The target was the transcription antitermination factor NusB from Alphaproteobacteria.

Target sequence: MSRVTEEKQNKAQKPSAKARKTAARLLASQAVYQSSLNEQPLKDVAKEYLDHRIGMEVDGEELVAANKELFSRILTGIAENKSDIGHVVQANLKIDGKRTEPLIKAILMCAAYELFACHDTDKGIIINDYLNVAHAFFDQKEVNLMNGILDAVAKALRDN

Starting minibinder sequence: QSFSYEDFKDPKFLVALEVFVIGNDMSEERIKEIIKKLDPEIIKIIEFRAKKSGNEELLEFLR

Predicted complex (target, then binder):
Amino acid sequence: MSRVTEEKQNKAQKPSAKARKTAARLLASQAVYQSSLNEQPLKDVAKEYLDHRIGMEVDGEELVAANKELFSRILTGIAENKSDIGHVVQANLKIDGKRTEPLIKAILMCAAYELFACHDTDKGIIINDYLNVAHAFFDQKEVNLMNGILDAVAKALRDN
Amino acid sequence: QSFSYEDFKDPKFLVALEVFVIGNDMSEERIKEIIKKLDPEIIKIIEFRAKKSGNEELLEFLR
């Protein structure tokens, strides 16, 4: 805790590069969710976020600190690979896909894409970050279920 | 007491979500400054989620 506290004080004005990636994963999950509910093309939702939500300031301080490059990489990647990523997620769901919360599916889709394509990032980092995102919306039971699903997806996509 | 799709449209809820997911990467002073700008209802949501996830460090900053 003290080491983390000292690092936070050293970066009081700007989030770390790691934190900006976490925020990008949050917003990517939100964008996929929005697209699924509105039947809005994912590319249009991504443009809305890049133009109007990411980097928004209040009192001269950046408050939506998402890494734009990672956000764009995830959404473009899902848009170009939607069937394959959707198939991988669906194949590893433990319950009927119709009963699965759309936001859970959105988080899983983003994580599955990074596991599929972003080999420059360790699978443990990807999974842990998307579980941190999931905690904003779901209780431990749902997060534990998602952990099991993501572990299975990672084994399918990374462990060979 | 969770975030919904309509909350994602509201800039104040986006700020709250960001505080929740990356707040441990922020200084206590910065978090308290941001929280002063948020409605009490939104702060309760952050608090509830922090409790559920066991994020004791963030809970301390919200007090």

All structures and outcomes were computed rather than measured, with each effect judged by comparing predicted interfaces.

The first variant, L14S/R49L, replaced binder Leu14, which lay against target Arg53, and binder Arg49, which touched target His135 through Phe138 and formed a salt bridge with Asp139. It ranked far higher than the start and became the reference. In a shifted pose, Ser14 hydrogen-bonded to target Gln30 and Arg53, while Leu49 rested on target Phe137. A small hydroxyl probably suited that polar pair better than leucine had, although either substitution could have driven the gain.

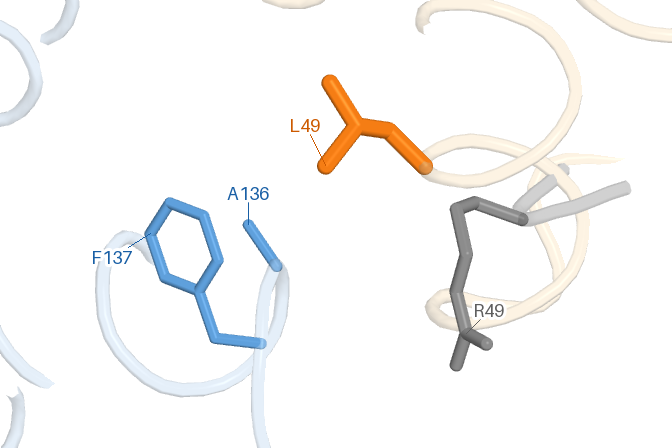
R49L near target Ala136 and Phe137, with the old binder laid onto the new pose (old side chain gray, new orange, target residues blue). Each close-up shows one of several predicted models, with close polar atoms joined by dashes; only those that persist from model to model count as bonds in the text.

E18A/E33Q removed two binder carboxylates. Glu18 had touched target Leu27, Ile54 and Met56 and hydrogen-bonded to the backbone of Gly55, Ala65 and Ala66; Glu33 had sat near the similarly charged target Asp59. The modelled interaction got much weaker. The pose moved, leaving Ala18 with only target Val64 and Gln33 without a steady partner. Losing the backbone bonds likely outweighed any relief from repulsion.

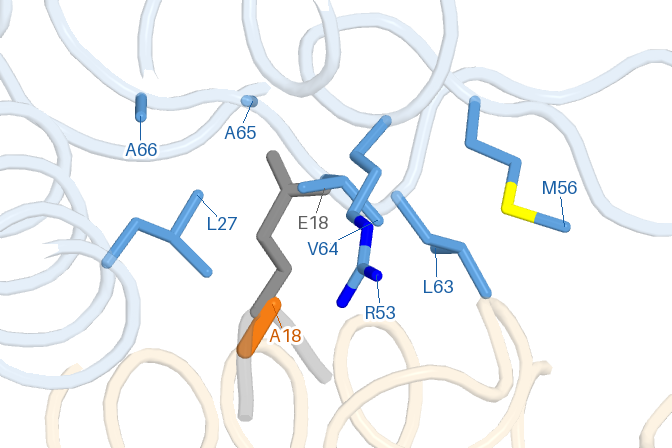
E18A among target Leu27, Met56, Val64, Ala65 and Ala66.

In E6D/R30M, binder Glu6 had made no lasting target contact, whereas Arg30 had leaned on target Gln13. This variant ranked far worse than the reference and could not be placed reliably on NusB. Arginine may have suited this polar edge better than methionine, but the contact hardly explained so large a drop.

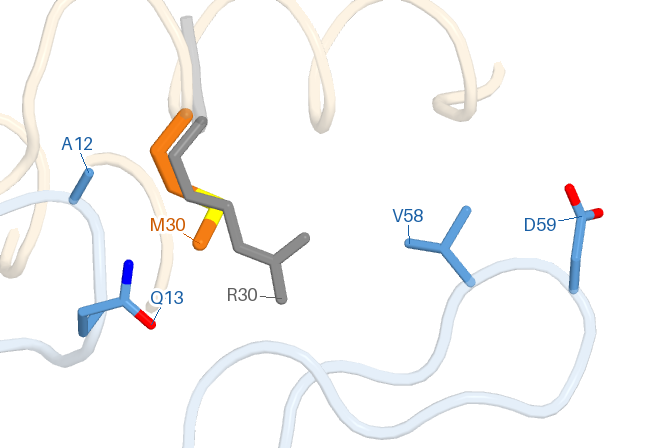
R30M near target Ala12, Gln13, Val58 and Asp59.

F8K/R30Y changed the same arginine along with binder Phe8, whose ring had nestled among target Gln30, Tyr33, Leu103 and Phe137. The pair was predicted to impair binding severely, and no dependable complex emerged. A lysine charge in this mostly hydrophobic patch was a plausible cause, though Tyr30 may have contributed.

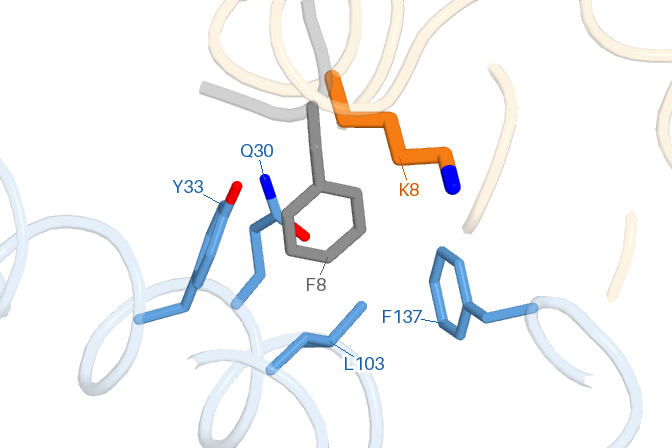
F8K beside target Gln30, Tyr33, Leu103 and Phe137.

K52P/S53G altered the binder's fourth helix, where Lys52 had touched target Phe137 and Phe138 and paired with Asp139, and Ser53 had grazed target His135. The variant ranked far lower, with no well-defined binding position. Proline removes a backbone hydrogen-bond donor and glycine adds flexibility, so the pair probably disturbed the helix as well as forfeiting the salt bridge.

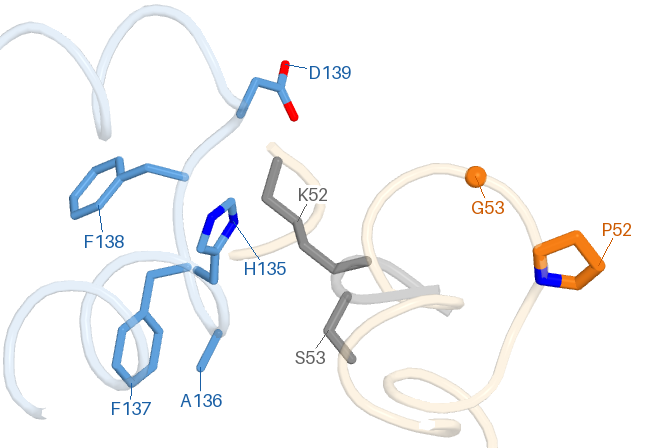
K52P/S53G laid onto the reference pose, beside target His135 through Asp139.

V21A/F61L shortened binder Val21, which had faced target Ala19, Thr22 and Ala23, and replaced Phe61, which had no steady target contact. The modelled interaction got much stronger, and both substitutions were carried forward in a new reference. Ala21 still met target Thr22 and Ala23, while binder Lys52 gained contact with target Ala136. A methyl group may have fitted more comfortably against the target helix, but an effect of Leu61 on the binder's own fold could not be excluded.

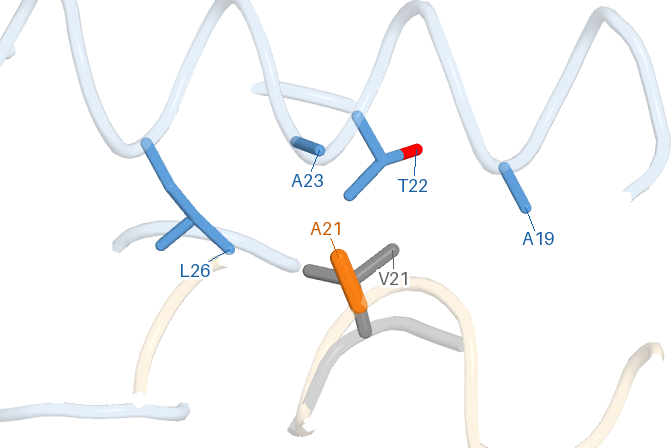
V21A facing target Ala19, Thr22, Ala23 and Leu26.

S14L/A21L put leucines in place of binder Ser14, the partner of target Gln30 and Arg53, and binder Ala21, the neighbour of target Thr22 and Ala23. These changes were predicted to diminish binding sharply, and the binder's placement became uncertain. Leucine could not supply the serine's hydrogen bonds, and extra bulk at both sites probably crowded the second helix against the target.

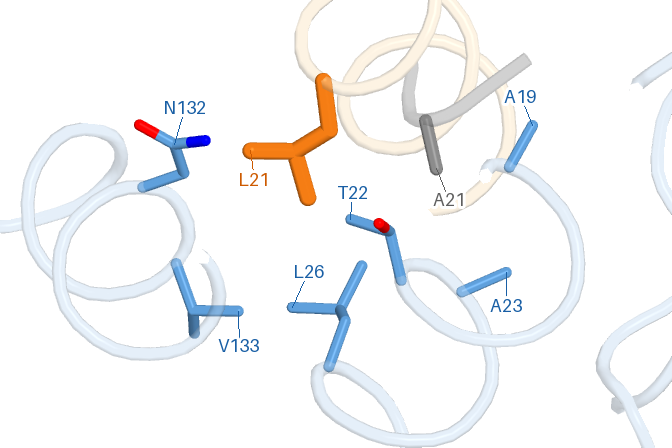
A21L near target Ala19, Thr22, Ala23 and Leu26.

S14L/E18G combined the same serine replacement with a change at binder Glu18, then touching target Leu27, Ile54 and Ala65 and bonded to the backbone of Gly55 and Ala66. It ranked far worse than the reference, and no trustworthy pose was found. The likely cost was the loss of two polar anchors at once, perhaps compounded by glycine loosening the helix.

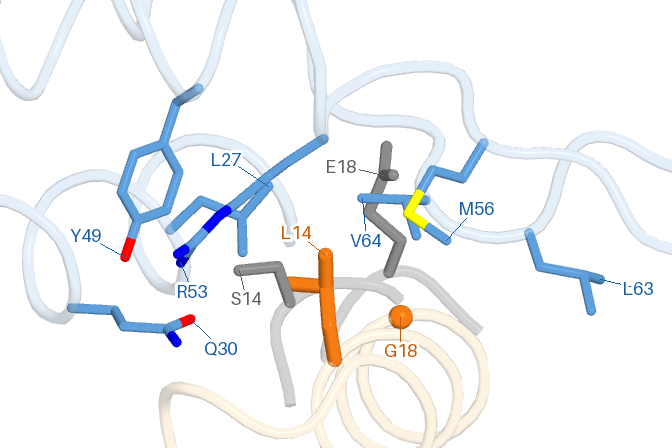
S14L/E18G with target Leu27, Gln30, Arg53 and Met56.

K9Q/L17Q introduced glutamine at binder Lys9, which had hydrogen-bonded to target Asn38 and Arg53, and at binder Leu17, which had sat among target Leu26, Leu27, Gln30 and Phe137. The modelled interaction became far weaker. Gln9 kept only the backbone bond to target Arg53, while Gln17 hydrogen-bonded to target Gln30 but lost Phe137. The new bond may have been poor compensation for placing an amide among hydrophobic side chains and giving up Asn38.

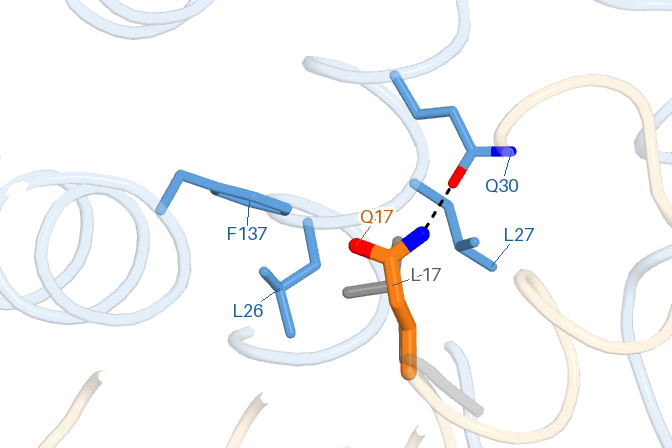
L17Q among target Leu26, Leu27, Gln30 and Phe137.

Before S27W/L49I, binder loop residue Ser27 had shared a backbone hydrogen bond with target Ala12, and Leu49 had touched target Ala136 and Phe137. The variant ranked lower. Trp27 merely brushed Ala12, and Ile49 retained Ala136 but not Phe137. The large indole may have displaced the loop, while isoleucine's branching near the backbone may have limited its reach.

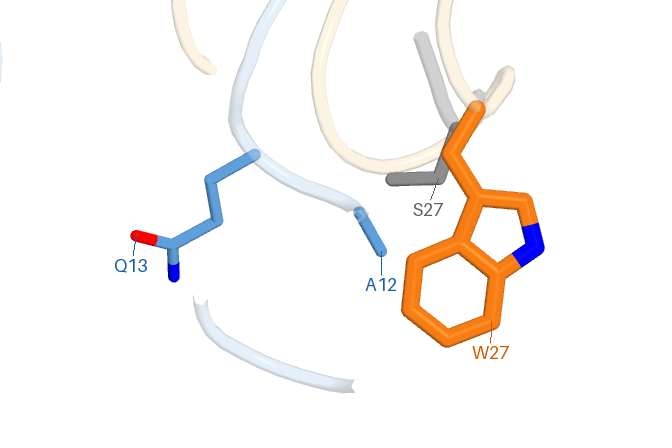
S27W beside target Ala12 and Gln13.

F8V/E18Q trimmed binder Phe8, which had contacted target Tyr33, Leu103 and Phe137, and neutralized binder Glu18, still bonded to the backbone of target Gly55 and Ala66. Predicted to improve binding, this variant became the reference. Val8 kept Tyr33 and Phe137, while Gln18 bonded to the backbone of target Arg53 and Gly55 and touched Met56. Unlike a carboxylate, an amide can donate hydrogen bonds to backbone carbonyls and is cheaper to bury. That may have helped, although neither substitution was tried alone.

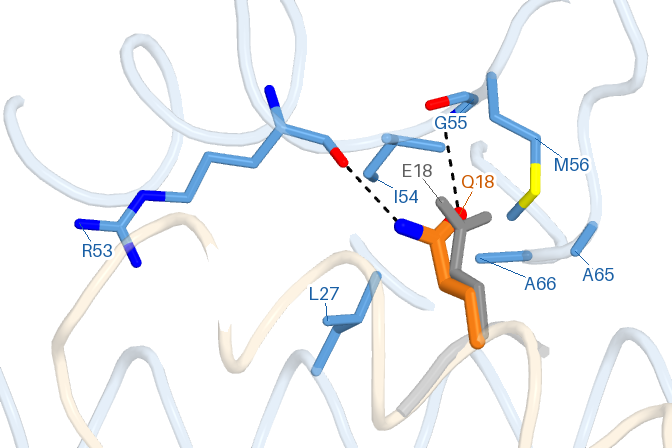
E18Q with target Leu27, Arg53, Gly55, Met56, Ala65 and Ala66.

S14M/V19L enlarged two residues of the binder's second helix: Ser14, bonded to target Gln30 and Arg53, and Val19, resting on target Met56. The result ranked far lower and lacked a reliable docking position. As with leucine, methionine at position 14 probably added unwelcome bulk while removing the hydroxyl, though the part played by Leu19 remained unknown.

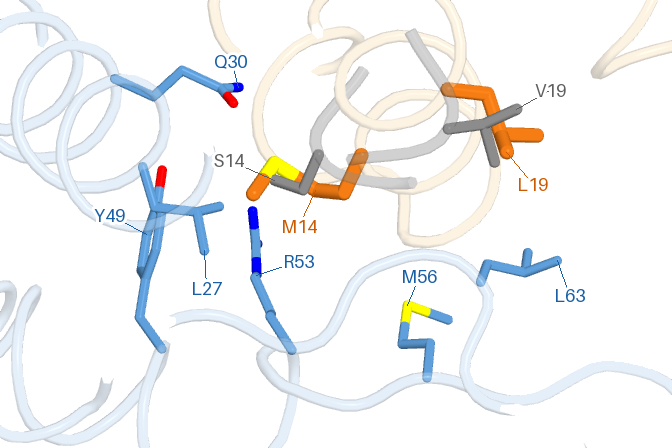
S14M/V19L near target Gln30, Arg53, Met56 and Leu63.

V15K/M26T changed binder Val15, in glancing contact with target Met56, and binder Met26, which had stretched along target Gln13, Lys14 and Pro15. It was predicted to impair binding greatly. Lys15 touched target Met56 and bonded to the Gly55 backbone, but Thr26 reached only target Gln13. Reduced coverage by the loop, or the cost of bringing a charge into the interface, may have outweighed the added bond.

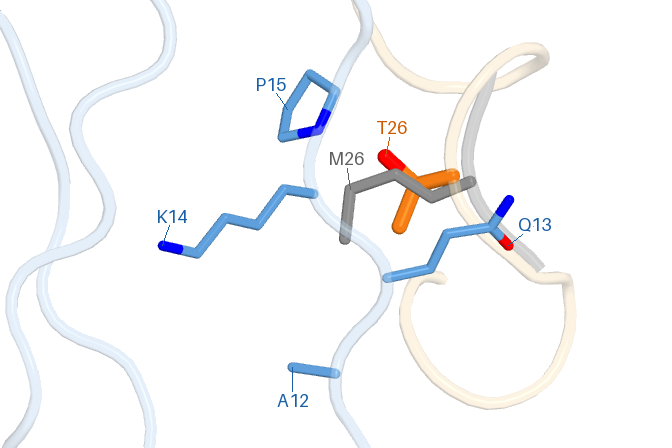
M26T alongside target Ala12, Gln13, Lys14 and Pro15.

Y5M/P11L replaced binder Tyr5, which had touched target Glu101, Leu103 and Phe138 and hydrogen-bonded to the Phe137 backbone, and binder Pro11, which had abutted target Arg53. The modelled interaction weakened greatly, leaving the arrangement of the complex unresolved. Methionine lacks tyrosine's ring and hydroxyl, and the proline may have helped shape the start of the second helix, so either loss could have mattered.

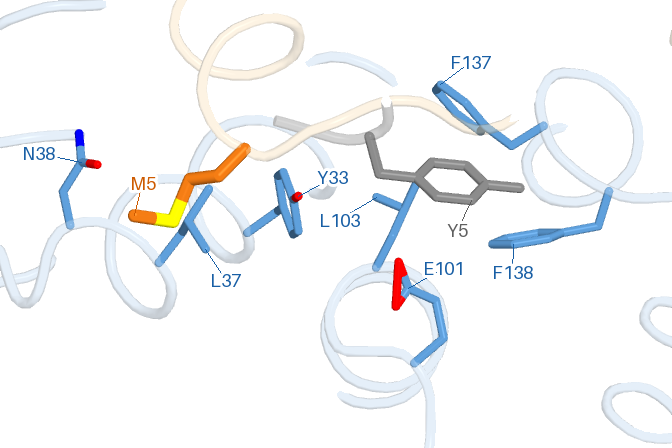
Y5M laid onto the reference pose, near target Tyr33, Glu101, Leu103, Phe137 and Phe138.

F13L/L17F moved an aromatic ring one helical turn along the binder. Phe13 had touched target Phe137, as had Leu17, which also met target Leu26, Leu27 and Gln30. The swap ranked far worse. Phe17 kept the leucine's partners, but Leu13 traded Phe137 for Gln30, and contacts with target Ser16, Asn38 and Arg53 thinned elsewhere. The larger ring may have kept the binder from seating evenly.

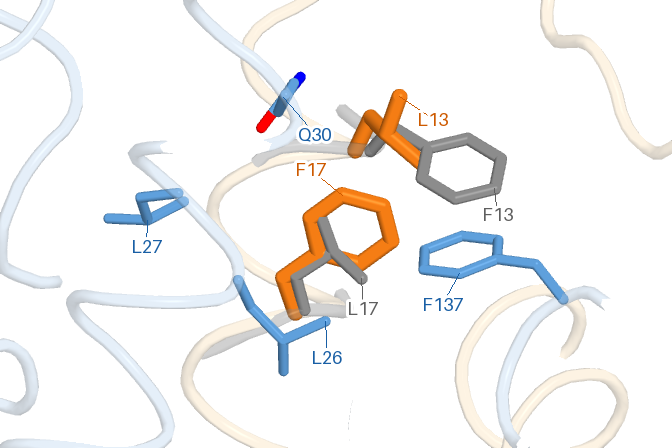
F13L/L17F facing target Leu26, Leu27, Gln30 and Phe137.

S14L/D25Q exchanged binder Ser14, still bonded to target Gln30 and Arg53, and binder Asp25, which had touched target Ala19 and hydrogen-bonded to both the backbone and side chain of Ser16. The combination was predicted to diminish binding steeply, and it yielded no convincing pose. Disrupting polar contacts toward both ends of the second helix was a likely reason, but other variants lacking Ser14 had fared similarly, so the effect of Gln25 was unclear.

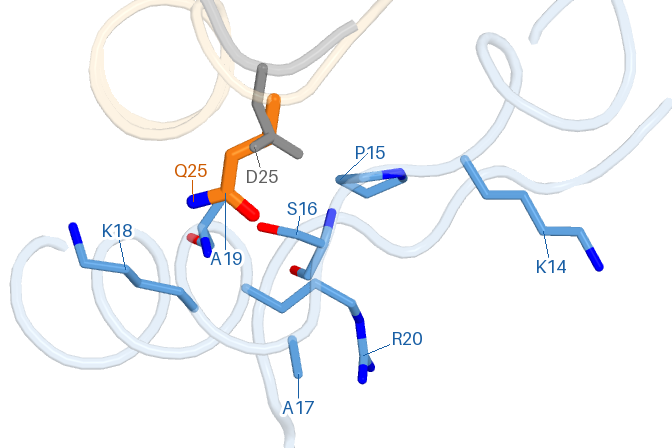
D25Q laid onto the reference pose, near target Pro15, Ser16 and Ala19.

The best design overall carried F8V/L14S/E18Q/V21A/R49L/F61L. It ranked far higher than the start, and its interface was predicted with confidence.

Final sequence: QSFSYEDVKDPKFSVALQVFAIGNDMSEERIKEIIKKLDPEIIKIIEFLAKKSGNEELLELLR

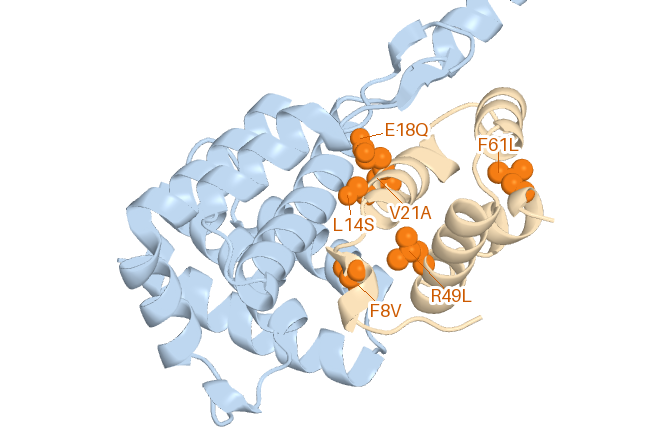
The final complex, with the target pale blue, the binder pale orange and side chains that differ from the start as orange spheres.

The predictions favored a binder whose second helix combined small side chains with well-placed polar groups. Ser14 offered a hydroxyl to target Gln30 and Arg53, Gln18 reached the backbone of target Arg53 and Gly55, Ala21 fitted against target Thr22 and Ala23, and Asp25 bonded to target Ser16. Among them, Leu17 supplied an aliphatic surface for target Leu26 and Leu27.

Around that helix, the favored design covered target Phe137 with Val8, Phe13 and Leu17, set Tyr5 against target Leu103 and Phe138, and laid the long Met26 along target Gln13 through Pro15. Positive charges at the rim met acidic partners: binder Arg30 and Lys37 paired with target Asp59, and binder Lys52 with target Asp139.

Because substitutions always came in pairs, preferences at single positions remained inferences. On the binder, the predictions argued against bulk at positions 14 and 21, a very short side chain at 18, a polar or aromatic one at 17, and a positive charge at 8. They also disfavored variants that gave up Tyr5, Met26 or Arg30, or that put helix-breaking residues at 52 and 53.